# Reshaping a Minibinder's Interface with RuvC

A histidine near the C-terminus of RuvC, the bacterial endonuclease that resolves Holliday junctions, offers a binding partner a ring that can both form hydrogen bonds and pack against side chains. Here an 87-residue minibinder designed against the surface around this histidine undergoes successive rounds of swaps. Every structure and every effect on binding described below is computed, not measured.

Target sequence: MRVLGIDPGYDRLGVAIIEKINGKETVIYSGCIETDKKSALSERLYTAGLALQKIISEYQPAAVGIETLFFNKNVKTAIGVAEARGMIIFLAKQANCLIFEHSPQQIKVAMTGHGRSDKQAVWEMVKRLVANVPGGALDDEYDAIAVGVTTLAHLR

Starting binder: MTPEEREELRLQLETMINVLRGRIEDVEAGLGADEPDAEDTFERALIFAPPSFREIRSQGGIVEQLRALLRYLEAELAETERELAAQ

Predicted complex (target, then binder):
Amino acid sequence: MRVLGIDPGYDRLGVAIIEKINGKETVIYSGCIETDKKSALSERLYTAGLALQKIISEYQPAAVGIETLFFNKNVKTAIGVAEARGMIIFLAKQANCLIFEHSPQQIKVAMTGHGRSDKQAVWEMVKRLVANVPGGALDDEYDAIAVGVTTLAHLR
Amino acid sequence: MTPEEREELRLQLETMINVLRGRIEDVEAGLGADEPDAEDTFERALIFAPPSFREIRSQGGIVEQLRALLRYLEAELAETERELAAQ
Repeated sequence: MRVLGIDPGYDRLGVAIIEKINGKETVIYSGCIETDKKSALSERLYTAGLALQKIISEYQPAAVGIETLFFNKNVKTAIGVAEARGMIIFLAKQANCLIFEHSPQQIKVAMTGHGRSDKQAVWEMVKRLVANVPGGALDDEYDAIAVGVTTLAHLR
Repeated sequence: MTPEEREELRLQLETMINVLRGRIEDVEAGLGADEPDAEDTFERALIFAPPSFREIRSQGGIVEQLRALLRYLEAELAETERELAAQ
């Protein structure tokens, strides 16, 4: 069973397709969908949406996992992330994917056992536990992989 | 413990229970899962268990140890859910 993990950002979407192969969580694909910072939000969402739709069509995940929206210090960034999440949810529903939202604490527990671990601890566990993690993976890729592993654990 | 803290605990327990169940199924099915992966899962789940559970680690095989932790965490989740319902 194959899942799509997404780390929604304003400028970039981390994406990862994860599958358990012979009992091992394995990266089938990972990357970042980047958009032009100079473009209007509507154009950026459209461009990101087309790229995401292509990934969903190619890999046909059964489920999509997304981190729960978390308001940080920057209201403008939070609003853009919320709009990206809406686009992601629409595309997931359109493709008949199950949708899972995970809190940051749930993702951290799944990866490290500690709900309040830092990002470095999560990324180290991604490297240790998950097969085929690309060398030189971006921060957003590691985060998306962690979301995907968490989603895969909840699919039973 | 506040209701918010209790709900956070409920979510964390649910997640670790799902991780434990998946690992147990992999090991019992003989699918590629090896002893280091199962031991890593056990160590991660121990965070939710009282110190006495560290002593149980020396008893039985890894699947039995994972099941003992799973049963414990399932009981903790059920208690947490009851407390939330009674709030």

The binder's first helix supplies most of the starting interface. Its Thr15 and Asn18 hydrogen-bond to the target's histidine, His154, while its Gln12, Thr15, Met16 and Val19 cover a small nonpolar patch formed by target Val109 and Ala110. Salt bridges flank this center, and the binder's second helix and adjoining loops add further contacts. Each round modifies the template, meaning the best design so far, and is judged against it.

## Round 1: Val19→Tyr

Val19→Tyr is predicted to destabilize the complex severely. In the template, binder Val19 rests against target Ala110, whereas the tyrosine variant cannot be placed reliably on the target. Valine and alanine are both short, so their contact implies a close approach of the two helices, and a phenol ring probably finds no room there. Val19 stays.

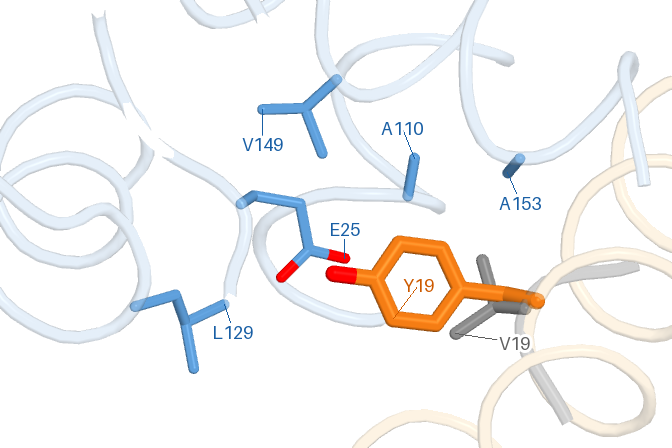
Val19→Tyr near target Ala110, Leu129 and Ala153, with the old side chain in gray, the new one in orange and target residues in blue. Throughout, dashed lines are the polar contacts of just the one model drawn; a bond that most other predictions lack is treated as absent in the text.

## Round 2: Glu8→Gln/Asp40→Glu

The computed consequence of Glu8→Gln/Asp40→Glu for complex formation is negligible. Binder Glu8 lies against target Gln105 and pairs with target Arg116; the neutral glutamine loses that salt bridge and only grazes target Ser103 and Gln105. Meanwhile binder Asp40 scarcely reaches the target, but the longer glutamate pairs with target Arg128 and leans on target Met125 and Leu129. The loss and gain may cancel, or both may matter little. Neither swap is kept.

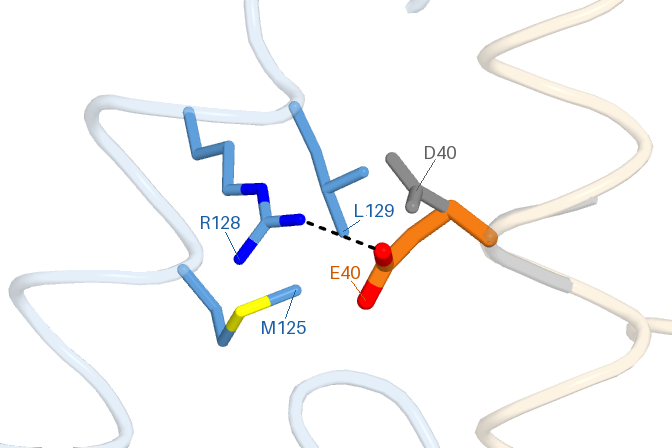
Asp40→Glu beside target Met125, Arg128 and Leu129.

## Round 3: Leu31→Asn/Gly32→Thr

Leu31→Asn/Gly32→Thr is expected to make a far looser binder than the template. Both positions lie in the loop after the first helix and meet target Asn22, Leu31 through packing and Gly32 through a hydrogen bond between backbones. The variant has no well-defined binding mode. Asparagine offers less nonpolar surface than leucine, and branched threonine restricts a backbone that glycine leaves flexible, so either could be responsible. Both are discarded.

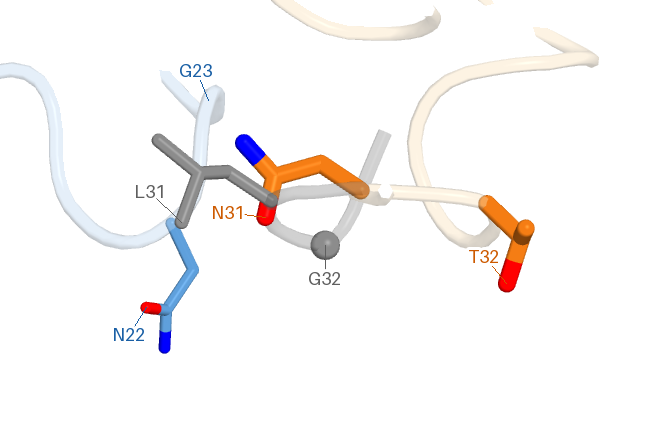
Leu31→Asn/Gly32→Thr beside target Asn22 and Gly23.

## Round 4: Glu14→Asp

With Glu14→Asp, the design is predicted to bind about as tightly as the template. Binder Glu14 merely brushes target Gln106 and His154, and the shorter aspartate brushes only the histidine. A swap that preserves charge at the fringe of the interface apparently has little to disturb. The template retains Glu14.

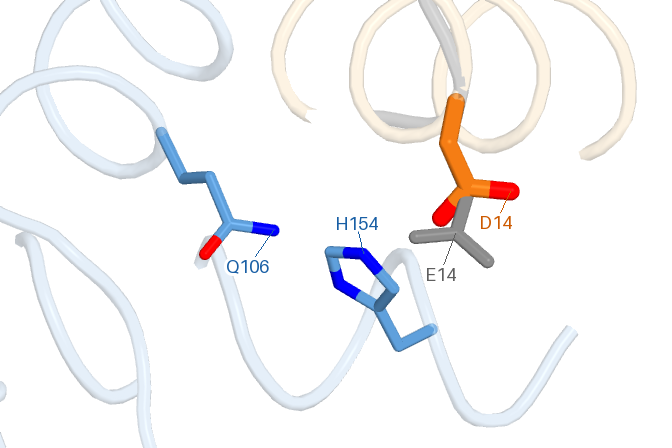
Glu14→Asp with target Gln106 and His154.

## Round 5: Thr15→Asn/Asn18→Leu

For Thr15→Asn/Asn18→Leu, the predicted effect on binding is strongly unfavorable. Binder Thr15 hydrogen-bonds to target Gln106 and His154 while nestling against target Val109 and Ala110, a mixed environment suited to a side chain with both a hydroxyl and a methyl group. Binder Asn18 also bonds to His154. The variant yields no dependable model of the complex. Asparagine lacks threonine's methyl and a leucine side chain cannot hydrogen-bond, so the central network plausibly breaks, although the two effects cannot be separated. The template stands.

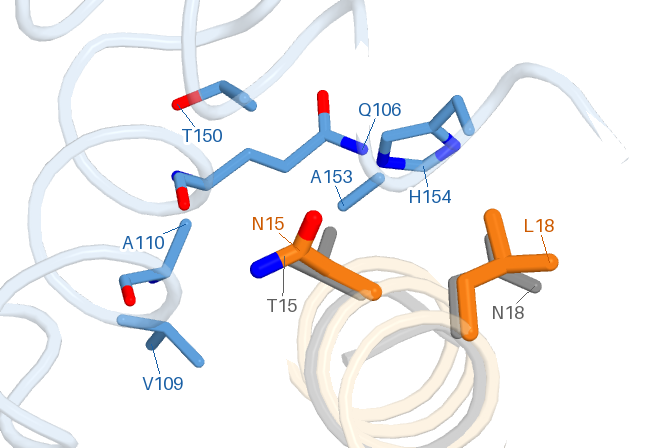
Thr15→Asn/Asn18→Leu laid onto the template's pose, with target Gln106, Val109, Ala110 and His154.

## Round 6: Gln12→Tyr/Leu31→Lys

In the presence of Gln12→Tyr/Leu31→Lys, modelled binding appears greatly diminished. Binder Gln12 ordinarily lies against target Val109, and binder Leu31 against target Asn22; the variant's placement is too uncertain to assign new contacts. Tyrosine may crowd the helix face, or lysine may substitute poorly for leucine in the loop. Position 31 also changes in round 3, but neither round isolates it. The pair is set aside.

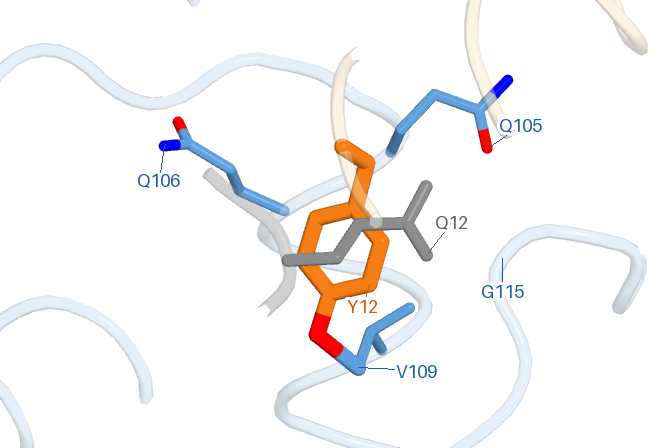
Gln12→Tyr with target Gln105, Gln106, Val109 and Gly115.

## Round 7: Gly32→Leu/Arg44→Ser

Gly32→Leu/Arg44→Ser destabilizes the predicted complex. Binder Leu32 loses the backbone bond that glycine makes with target Asn22 and only skims that loop. In the binder's second helix, Arg44 bonds to the backbone of target Ala110 and lies against target Thr112, whereas serine bonds to the Thr112 backbone instead. Binder Arg23 also loses its bond to the backbone of target Gly23. A weaker hold on the loop and the loss of arginine's reach could each contribute. Neither swap goes forward.

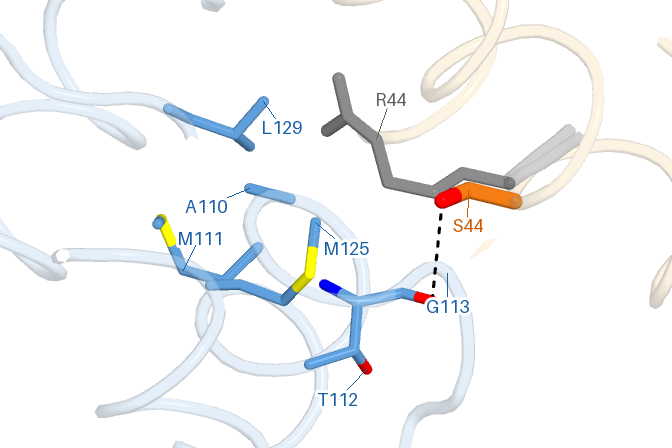
Arg44→Ser near target Ala110, Thr112, Met125 and Leu129.

## Round 8: Gly30→Ala

Gly30→Ala brings a large computed gain in complex formation. Neither residue makes a persistent target contact from this position at the end of the binder's first helix, so direct contacts do not explain the result. Alanine favors helical structure more than glycine does and may steady the helix end and the loop beyond it.

The binder also shifts on the target. Its Glu8 gains a hydrogen bond to target Ser103, and its Glu14 and Thr15 settle against target His154 and Gln106, respectively. In exchange, Glu8 gives up its salt bridge with target Arg116, binder Arg23 its bond to target Gly23, and binder Asp26 its packing against target Lys20. This variant becomes the template.

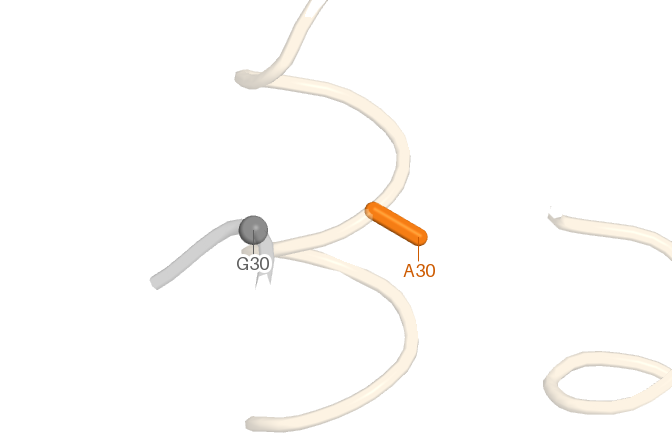
Gly30→Ala, with no target residue close enough to be drawn.

## Round 9: Gly22→Asn

Gly22→Asn is expected to give a looser binder than the new template. Binder Gly22, in the first helix, makes only glancing contact with target Lys20. Asparagine adds similarly faint contacts with target Ala153 and Arg156, while binder Asp26 ceases to pack against target Gly23. The added side chain may nudge the helix away without forming a compensating bond. Gly22 stays.

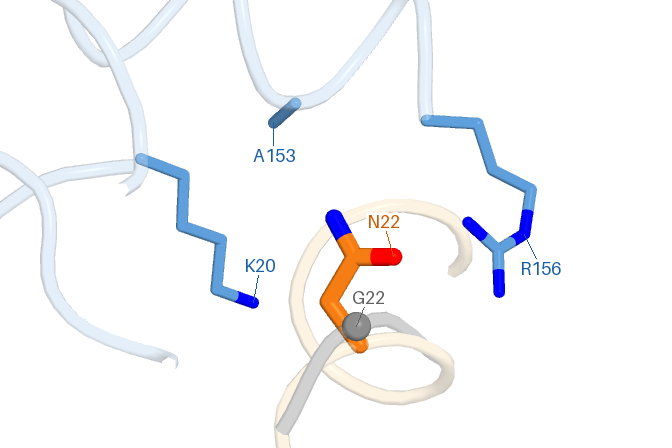
Gly22→Asn with target Lys20, Ala153 and Arg156.

## Round 10: Gly22→Asn/Arg23→Lys

Carrying Gly22→Asn/Arg23→Lys, the design is predicted to bind far more loosely. The new asparagine now hydrogen-bonds to target Arg156 and the backbone of target Ala153. However, binder Arg23 forms a salt bridge with target Glu25, despite the nearby positive charge of target Lys20, and lysine hardly reaches that glutamate. Binder Asn18 also loses its packing against target Ala153, and binder Asp40 and Arg44 lose their contacts with target Lys24.

Comparison with round 9 points to the lysine as the source of the extra penalty, at least alongside the asparagine. Conserving a charge need not conserve the geometry of a salt bridge. The template is unchanged.

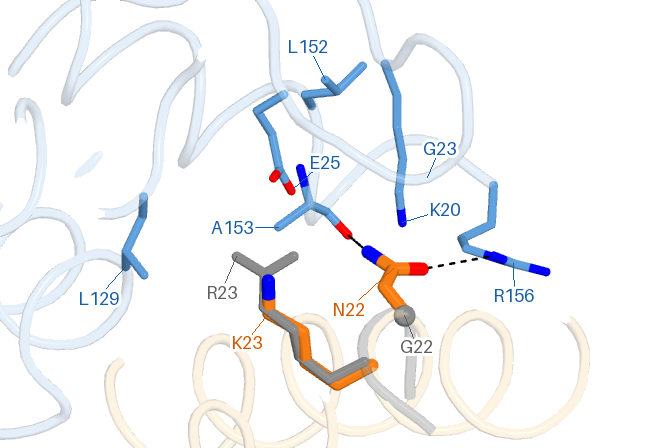
Gly22→Asn/Arg23→Lys near target Lys20, Glu25, Ala153 and Arg156.

## Round 11: Gln12→Tyr/Ile47→Tyr

The computed verdict on Gln12→Tyr/Ile47→Tyr is strongly unfavorable. In the template, binder Gln12 fits against target Gln105 and Val109, and Ile47, in a binder loop, against target Met125 and Leu129. No trustworthy arrangement emerges with the tyrosines, whose rings may be too bulky for these sites. Both variants containing Tyr12 fare very poorly, which casts suspicion on it without clearing Tyr47. Neither is adopted.

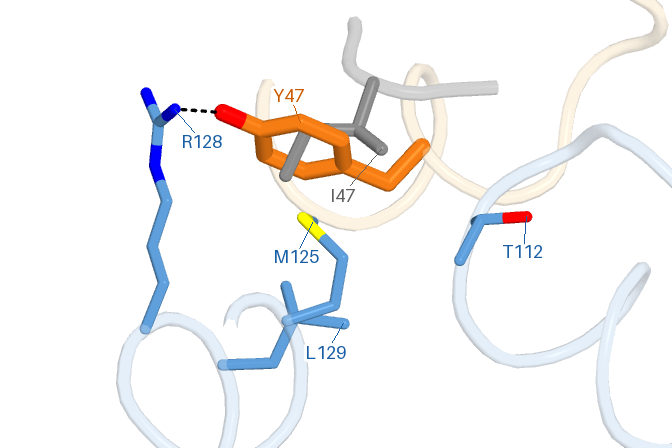
Ile47→Tyr with target Thr112, Met125, Arg128 and Leu129.

## Round 12: Leu11→Phe/Phe48→Glu

With Leu11→Phe/Phe48→Glu present, predicted binding appears sharply reduced. Binder Leu11 contacts target Gln106 through packing and a backbone hydrogen bond, and binder Phe48 lies over target Ala110 and Gly113. The variant finds no convincing position on the target. Alanine and glycine offer an open surface for an aromatic ring but no countercharge for glutamate, which suggests one cause; the larger residue at position 11 could be another. Both swaps are dropped.

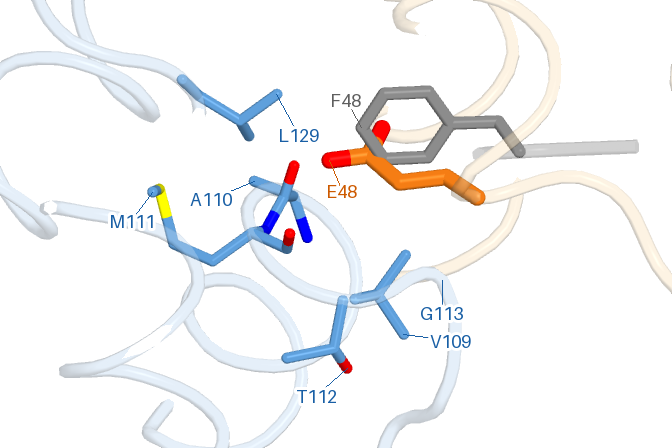
Phe48→Glu laid onto the template's pose, near target Val109, Ala110, Thr112 and Gly113.

## Round 13: Leu13→Arg/Val63→Asp

Leu13→Arg/Val63→Asp is predicted to stabilize the complex. Neither position, in the binder's first and fourth helices respectively, holds a lasting target contact before or after. Elsewhere, binder Met16 gains packing against target Gly113, while binder Glu14 and Asn18 lose packing against target His154 and Ala153, respectively. These changes do not readily explain the improvement. Replacing nonpolar side chains with charged ones may act through the binder's own fold or surface, and neither swap can take sole credit. Both enter the template.

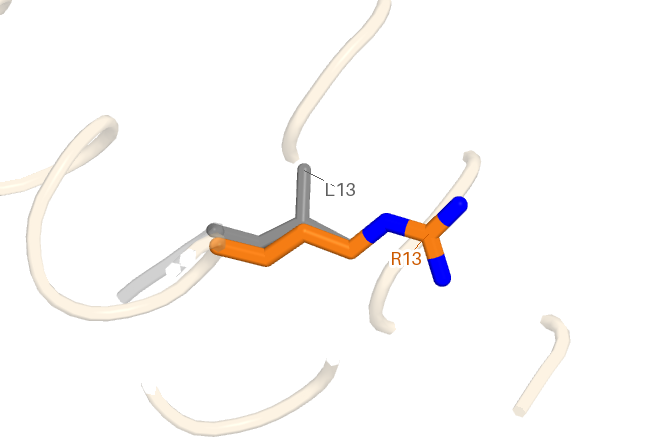
Leu13→Arg, with no target residue near enough to be shown.

## Round 14: Leu11→Ala

Leu11→Ala makes essentially no difference to computed complex formation. Like leucine, the binder's alanine sits against target Gln106, and it also hydrogen-bonds to that residue through its backbone. The outer part of the leucine side chain therefore seems dispensable. With no clear gain, the template keeps Leu11.

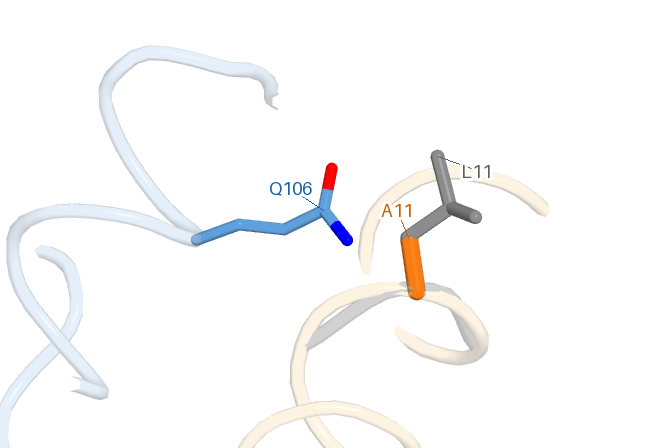
Leu11→Ala beside target Gln106.

## Round 15: Asp40→Pro

Asp40→Pro is expected to make a looser binder. In the current template, binder Asp40 forms a salt bridge with target Lys24, whereas proline has no sustained target contact. Proline also lacks a backbone amide hydrogen and may distort the second helix. A new salt bridge between binder Glu43 and target Arg128 apparently fails to compensate. Asp40 stays.

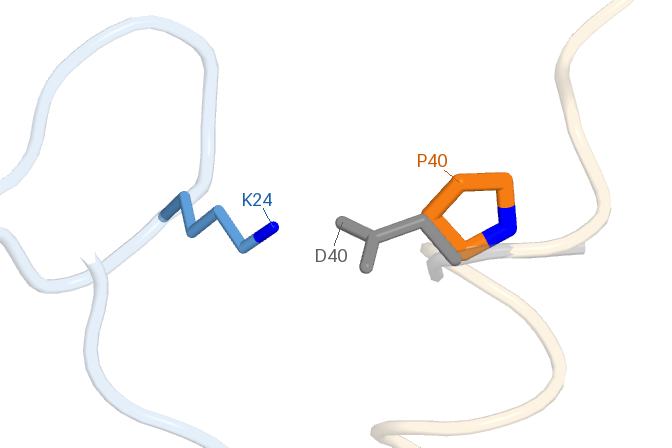
Asp40→Pro beside target Lys24.

## The resulting design: Leu13→Arg/Gly30→Ala/Val63→Asp

The best design is the template established in round 13. Its interface is modelled with confidence, and its predicted binding is far better than that of the starting design.

Final binder: MTPEEREELRLQRETMINVLRGRIEDVEAALGADEPDAEDTFERALIFAPPSFREIRSQGGIDEQLRALLRYLEAELAETERELAAQ

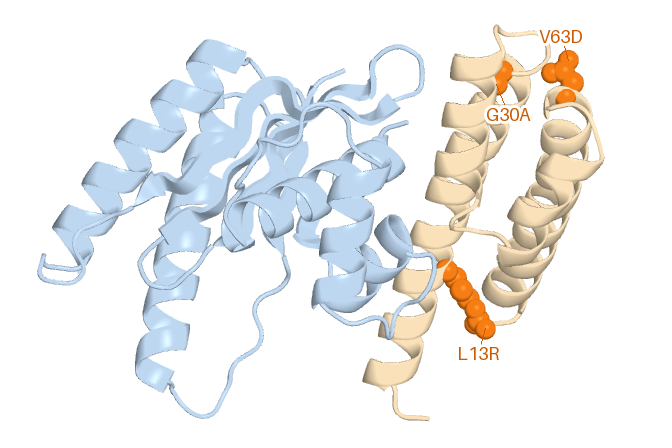
The whole final complex, with the target in pale blue, the binder in pale orange and the side chains of Leu13→Arg/Gly30→Ala/Val63→Asp as orange spheres.

## What RuvC asks of a binder

The predictions favor a closely fitting helix across target Gln106, Val109, Ala110 and His154. At its center, binder Thr15 and Asn18 supply compact hydrogen-bonding groups, Val19 a small nonpolar surface, and Gln12 and Met16 flexible packing. Outside this helix, binder Ile47 and Phe48 provide nonpolar cover for target Met125 and Gly113, and the long Arg44 reaches the backbone of target Gly23. Complementary charges line the rim, where binder Arg23, Glu25, Asp26 and Asp40 pair with target Glu25, Arg156, Lys20 and Lys24, respectively.

The models tolerate shorter residues at binder positions 11 and 14. They disfavor tyrosine at 19, asparagine at 22 (especially with lysine at 23) and proline at 40. Paired swaps suggest, less certainly, avoiding tyrosine at 12 and charge at 48, and preserving Thr15, Asn18 and the Leu31–Gly32 loop. Both predicted gains come from positions with no steady target contact, so the favored design keeps its binding face intact and supports it with alanine at 30 and the combination of Arg13 and Asp63.